Side-chain changes at the interface of a nanobody and a RelE/ParE family toxin

The target was a type II toxin-antitoxin system RelE/ParE family toxin from Brevundimonas: MAVLIVVAQTAAFTAQARAEGMTEAEITTAINIIAANPTGGVSLGGGLYKVRVPREGSGKSGGYRVVTLYVSDNAPVVLLAVLSKSNAANFTPRALAAMKDVAKTLKSGMRP

The starting binder was a nanobody (VHH): EVQLVESGGGLVQAGGSLRLSCVASGITISTNNMAWYRQPPGNERDWVATIFRSLKLYADSVKGRFTVSRDNAKNTLYLQMNSLEPEDTATYYCWDNRNKIWGQGTLVTVSS

In silico complex, binder last:
């Protein structure tokens, strides 16, 4: 089994994936994309990245946006949130601020 | 020779507890990003818990019931599993993210 890095999920991500109807296959695809290139998405600052993940039955521009925390290759990558592209306009400054607060808490646990 | 060896699995009634161990040899795991995964019968391997320094993260399905910990003196990773449910039946594997190695697994069977 090819495992590149540990990708952990938060309760918030799990709840949002369920609400978006994200299948287990799609979650696995997201994990593989993120593990292969943890900095490959759009940087949101503070170690946060927004990563496009395909949604089955959608075109190339459809799919999900997954927000991740990446600190280094030695730490787990943490999945913080997910929205479908149809809901992508809902990615507000308030939501980003809340995710940055969560990221700050998680990063404090990663300190030597 | 480098290996991870899990132990502590067995048959337990629902509501019971087990403590799994993962003993590392040939490597030191004290600061590594370590994880527990499980593979239910007929299913793919699922992430369960991660420990990295003081950061501990859990899959939503086990949060509040499972605790990951590490004993650096014994070079051993633990998973304390409480309030076990039949859905927890699986082979449990430890993973060392730094060295990219799996243990051989230990079977946990939870009867109703």
């Amino acid at each position: 089994m090819a495992v590149l890095i540990v990708v952990a999920q938060t309760a918030a991500f799990t709840a949002q994936a369920r609400a978006e109807g994200m299948t287990e296959a799609e979650i696995t695809t997201a994990i593989n994309i993120i593990a292969a290139n943890p900095t490959g998405g759009v940087s949101l600052g503070g170690g946060l990245y927004k990563v496009r993940v395909p949604r089955e039955g959608s075109g190339k521009s459809g799919g999900y946006r997954v927000v991740t925390l990446y600190v280094s290759d030695n730490a787990p990558v943490v999945l913080l949130a997910v929205l479908s592209k149809s809901n992508a306009a809902n990615f507000t400054p308030r939501a980003l601020a809340a995710m940055k607060d969560v990221a700050k808490t998680l990063k404090s646990g990663m300190r030597p | 020779e480098v290996q991870l060896v899990e132990s502590g699995g067995g048959l337990v009634q629902a509501g019971g507890s087990l403590r799994l161990s993962c003993v590392a040899s040939g490597i030191t795991i004290s600061t590594n990003n370590m994880a527990w995964y499980r593979q239910p019968p007929g299913n793919e391997r699922d992430w369960v818990a991660t420990i990295f320094r003081s950061l501990k993260l859990y899959a939503d399905s086990v949060k509040g019931r499972f605790t990951v910990s590490r004993d650096n003196a014994k070079n051993t990773l633990y998973l304390q599993m409480n309030s076990l449910e039949p859905e927890d039946t699986a082979t449990y594997y430890c993973w060392d993210n730094r060295n990219k190695i799996w243990g051989q697994g230990t079977l946990v069977t939870v009867s109703s």

The site combined the toxin's N-terminal stretch from V3 to Q9, the loop and strand from D73 to V78, and the C-terminal helix and tail from L106 to P112, with residues numbered sequentially along each chain. The nanobody's CDR3 lay along toxin V3 to V6, CDR1 met V6 and P76, and CDR2 reached from that largely nonpolar surface to the C-terminal segment. Framework residues touched toxin V3, A8, Q9 and T14.

All structures and changes in binding came from computation, not experiment. Each design carried one mutation in the nanobody and was compared with its parent, the best design up to that point.

The first mutation, F52Y, added a hydroxyl to a CDR2 ring that rested against toxin N74, A75, P76 and M110. The design scored below the starting nanobody, which remained the parent. Tyrosine kept the same neighbours, but elsewhere nanobody N97 lost contact with toxin I5. The hydroxyl may have been costly to bury, although the contacts gave no clear explanation.

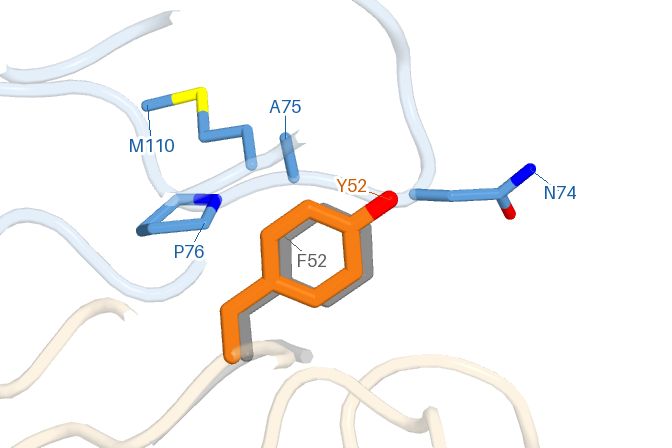
F52Y is shown with the old side chain in gray, the new one in orange, and toxin N74, A75, P76 and M110 in blue. These views use one predicted model apiece and draw its polar contacts as dashes; the description keeps to bonds found in a majority of the models.

L57F enlarged the CDR2 leucine that touched toxin strand residues A8 and V78. Computed binding went down sharply, and the complex could not be modelled reliably. As both side chains are hydrophobic, the likely difficulty was fitting a broad, rigid ring against the strands.

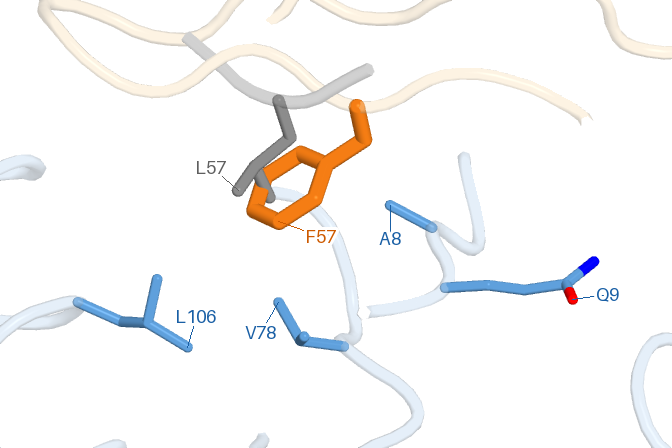
L57F is shown with toxin A8, Q9, V78 and L106.

In CDR1, N33F put an aromatic ring in place of the asparagine lying against toxin V6 and P76. It was predicted to be very harmful, and the binding arrangement became uncertain. Although those neighbours were nonpolar, the space beside them was probably too small for phenylalanine.

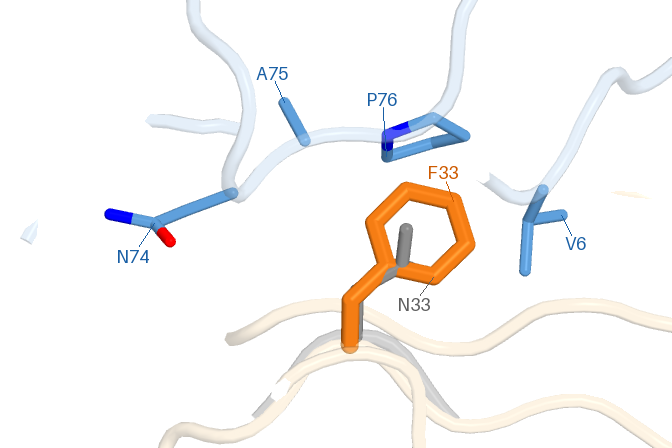
N33F is overlaid on the parent's pose beside toxin V6, N74, A75 and P76.

L55E introduced a charge where a CDR2 leucine contacted toxin L106, G109 and M110 and shared a backbone hydrogen bond with G109. The design scored far below the parent and gave no dependable structure. A carboxylate would presumably have had to shed water against this greasy helix end, with no positive partner to compensate.

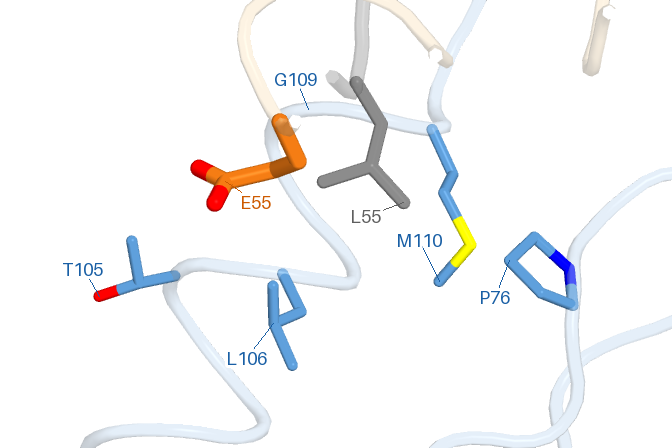
L55E is shown with toxin P76, T105, L106, G109 and M110.

F52I exchanged the ring between the toxin's N74 to P76 loop and M110 for a branched aliphatic chain. This was expected to reduce affinity greatly, and no new contacts could be assigned with confidence. Isoleucine may have been too short to bridge the two parts of the toxin.

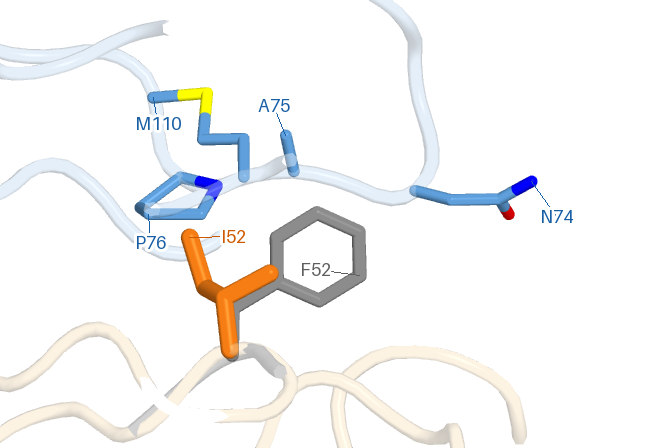
F52I is overlaid on the parent's pose beside toxin N74, A75, P76 and M110.

S54G removed the side chain of a CDR2 serine that hydrogen-bonded to the backbone of toxin G109 through both its main chain and its hydroxyl. Computed binding went down. Glycine retained only the main-chain bond, so the missing hydroxyl was a likely cause, perhaps together with a more flexible loop.

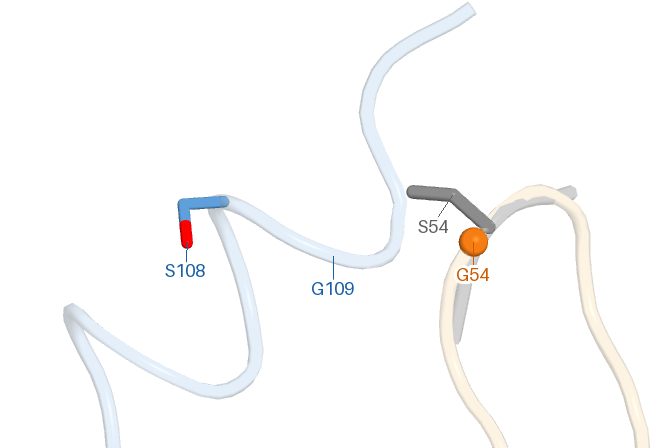
S54G is shown with toxin S108 and G109.

N33L replaced the amide beside toxin V6 and P76 with a hydrocarbon of similar outline. The design scored far below the parent, and its placement on the toxin was unresolved. Leucine's methyl groups occupy more room than a flat amide and cannot form hydrogen bonds, and either difference could have mattered.

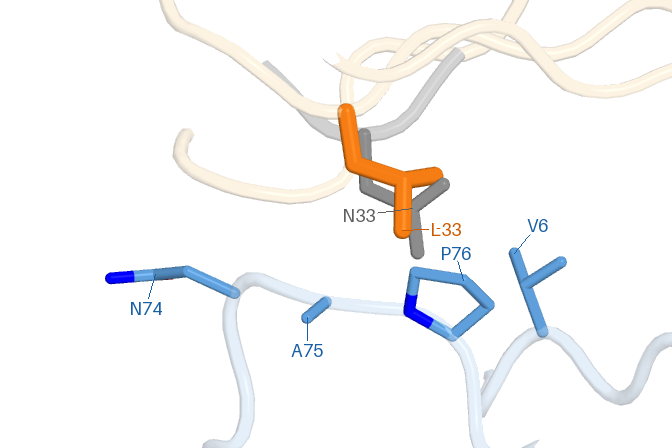
N33L is shown with toxin V6, N74, A75 and P76.

F52L placed leucine where phenylalanine had met toxin N74, A75, P76 and M110. The mutation was predicted to be strongly harmful and left no trustworthy model of the interface. Leucine branches at the same carbon as phenylalanine, which suggested that the flat ring itself was important.

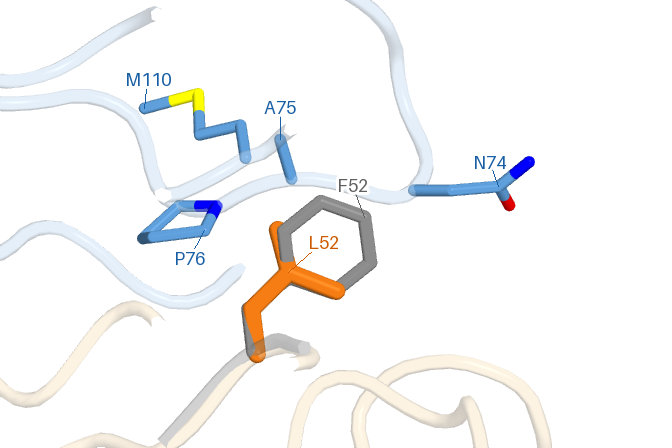
F52L is overlaid on the parent's pose beside toxin N74, A75, P76 and M110.

N33E made the side chain facing toxin V6 and P76 longer and negatively charged. Computed binding fell steeply, and the new contacts could not be established. Both the extra length and the cost of burying a charge beside nonpolar residues were plausible causes.

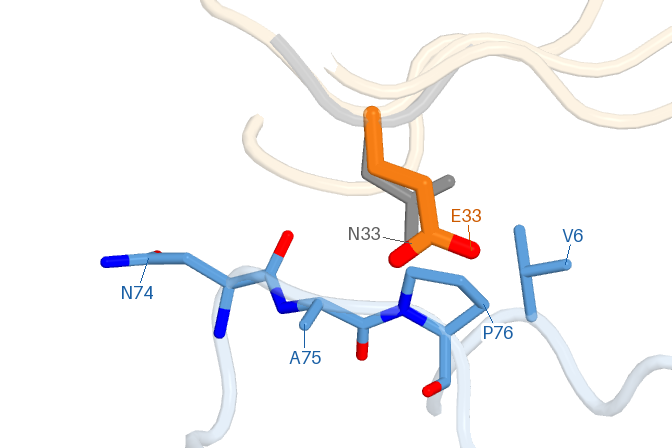
N33E is overlaid on the parent's pose beside toxin V6, N74, A75 and P76.

F52M substituted a flexible, sulfur-containing chain for the ring that spanned toxin N74 to P76 and M110. It was expected to reduce affinity substantially, and no convincing complex emerged. Methionine has considerable reach, but probably could not reproduce a rigid aromatic face.

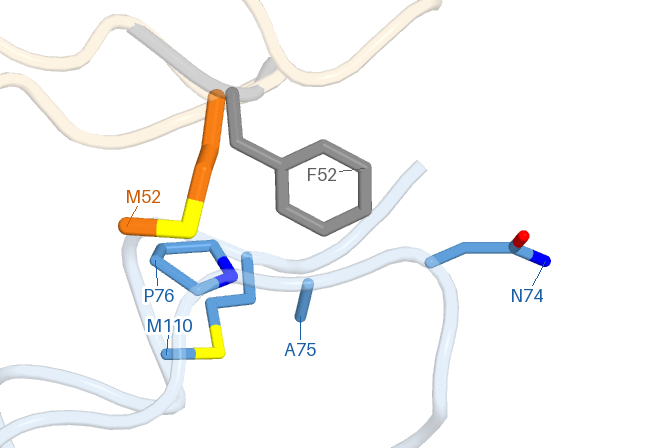
F52M is overlaid on the parent's pose beside toxin N74, A75, P76 and M110.

F52P put proline in place of the same phenylalanine, between the toxin loop and M110. The design scored far below the parent, with its bound geometry in doubt. Besides removing most of the packing surface, proline may have distorted the CDR2 backbone just ahead of the residues that bonded to toxin G109.

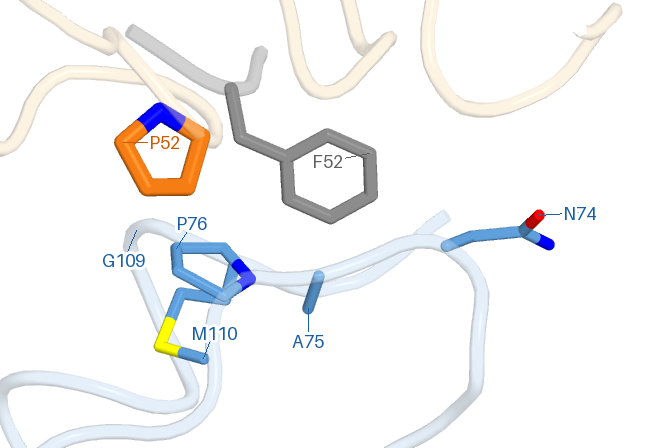
F52P is shown with toxin N74, A75, P76, G109 and M110.

T50F changed the small CDR2 threonine that sat against toxin V6 and P76. Computed binding went down markedly, and the nanobody could not be positioned with any certainty. Threonine already reached the toxin, so a ring probably held the two surfaces apart.

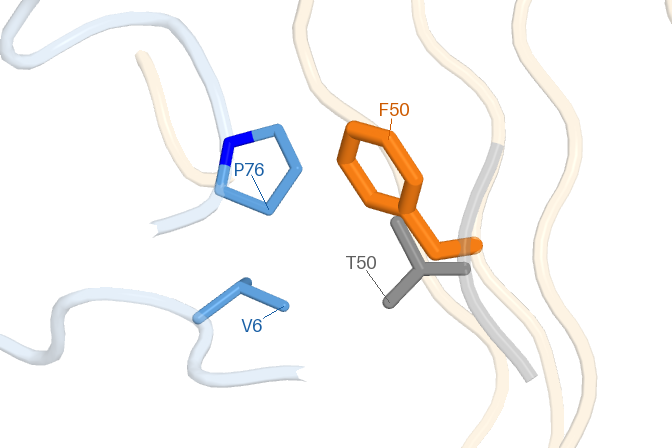
T50F is shown with toxin V6 and P76.

N33S shortened the residue next to toxin V6 and P76 while keeping it polar. This was predicted to be very harmful and yielded no reliable interface. Crowding was an unlikely explanation here; serine more probably offered too little carbon surface to those two neighbours.

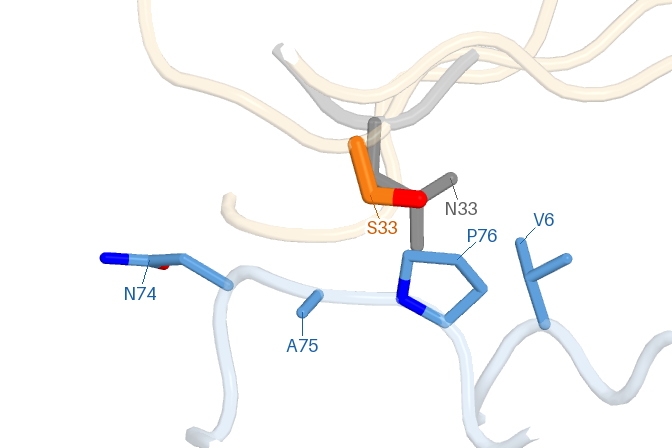
N33S is shown with toxin V6, N74, A75 and P76.

In CDR3, N97H altered an asparagine that touched toxin I5 and V6 and hydrogen-bonded to the V6 backbone. The design scored far below the parent, and its binding mode was unclear. Histidine can also form hydrogen bonds, but its larger ring may not have matched the geometry of the toxin's main chain.

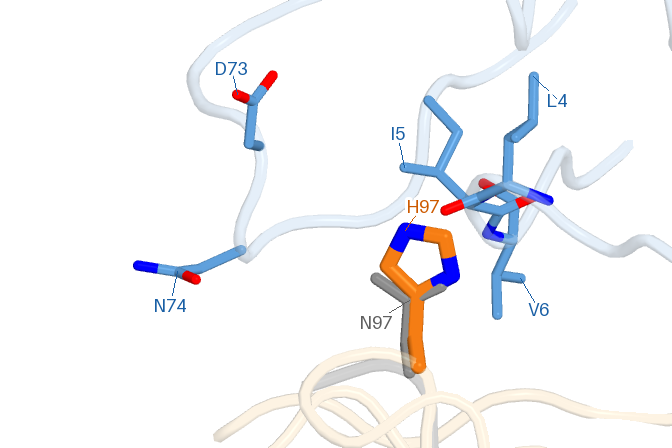
N97H is overlaid on the parent's pose beside toxin L4, I5, V6, D73 and N74.

R53Y replaced the CDR2 arginine that lay along toxin M110 and P112 and hydrogen-bonded to the M110 backbone. It was expected to reduce affinity severely, and the model was too uncertain to show new contacts. Tyrosine probably could not follow the toxin's tail as a long, flexible hydrogen-bond donor could. The starting nanobody was still the parent.

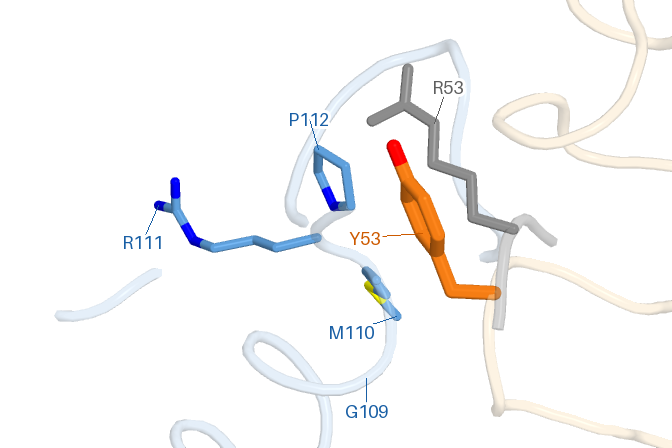
R53Y is shown with toxin G109, M110, R111 and P112.

Y58V substituted valine for a CDR2 tyrosine that only grazed toxin Q9. Computed binding went up, and this design became the parent. Valine was likewise at the margin of Q9, and nanobody N97 lost its contact with toxin I5, so the contacts did not explain the gain. An indirect effect on the conformation around nanobody L57 was one possibility.

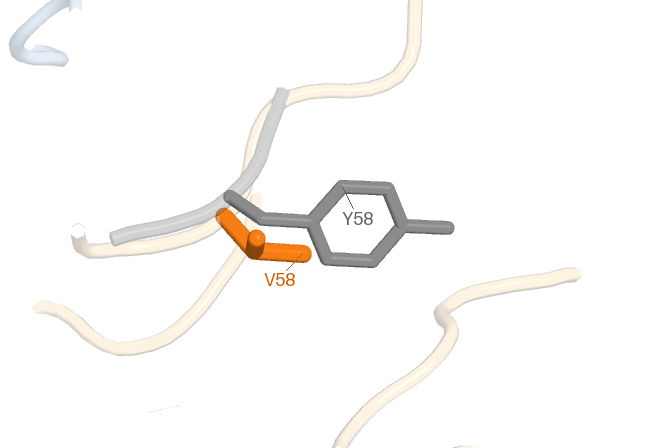
Y58V is shown with no toxin residue near enough to be drawn.

On the parent carrying Y58V, T50L exchanged the threonine against toxin V6 and P76 for a larger, wholly nonpolar residue. The design scored far below that parent and was set aside. Leucine still touched V6 and P76, but nanobody framework residue W47 lost contact with toxin Q9. As with phenylalanine at this position, added bulk seemed to prevent the surfaces from seating closely.

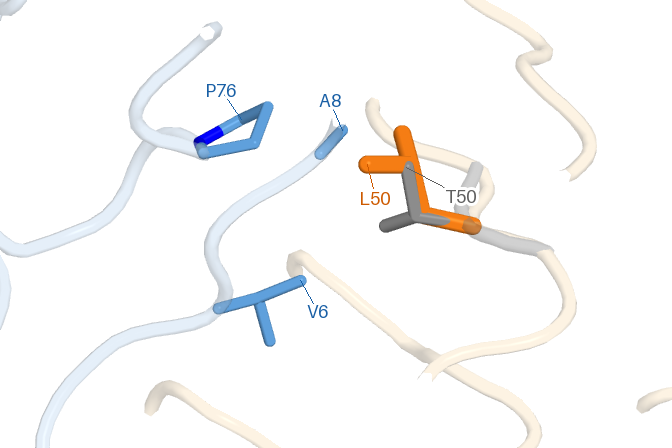
T50L is shown with toxin V6, A8 and P76.

N33T, also made on the Y58V parent, replaced the asparagine beside toxin V6 and P76 with a short, branched side chain bearing a hydroxyl. It was predicted to be helpful and was retained. Threonine kept both neighbours and added a hydrogen bond to the backbone of toxin N74, although the parent's salt bridge between nanobody D60 and toxin R18 was lost. Its methyl group plausibly supplied packing that serine lacked, without the bulk of leucine or phenylalanine or the charge of glutamate. Those alternatives had been tried without Y58V, however, so the comparison was not exact.

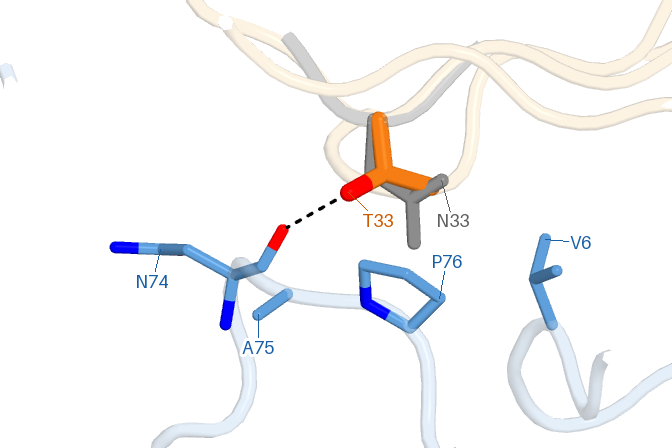
N33T is shown with toxin V6, N74, A75 and P76.

The best design overall combined Y58V with N33T and scored far above the starting nanobody, with a confidently predicted interface. Its sequence was: EVQLVESGGGLVQAGGSLRLSCVASGITISTNTMAWYRQPPGNERDWVATIFRSLKLVADSVKGRFTVSRDNAKNTLYLQMNSLEPEDTATYYCWDNRNKIWGQGTLVTVSS

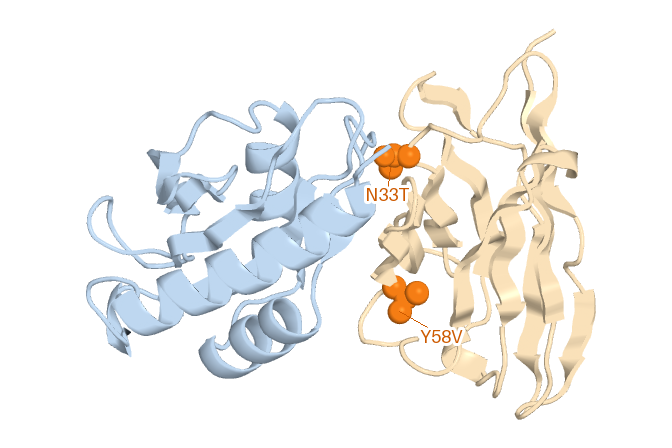
The final complex is shown with the toxin in pale blue, the nanobody in pale orange, and the N33T and Y58V side chains as orange spheres.

Taken together, the predictions favoured a binder that fitted the toxin's nonpolar surface closely while hydrogen-bonding to its exposed backbone. Against toxin V6 and P76, they preferred compact side chains: threonine at nanobody position 50, and threonine at 33, where it also reached the toxin's N74 backbone. Position 52 called for an aromatic ring, preferably phenylalanine, to span the toxin loop and M110. Leucines at 55 and 57 suited the toxin's helix end and strands, respectively.

Around this core, the predictions favoured keeping nanobody R53, S54 and N97, whose side chains bonded to the backbone of toxin M110, G109 and V6, in that order. Valine was preferred to tyrosine at 58 for reasons that remained unclear. Nanobody A35, Y37, W47, D60, W95, K100 and W102 also touched the toxin in the final model, but were never varied. The changes to avoid, by the same predictions, were extra bulk at 33, 50 or 57, negative charge at 33 or 55, trimming 33 to serine or 54 to glycine, removing the aromatic ring at 52, and putting rings in place of the hydrogen-bonding side chains at 53 and 97.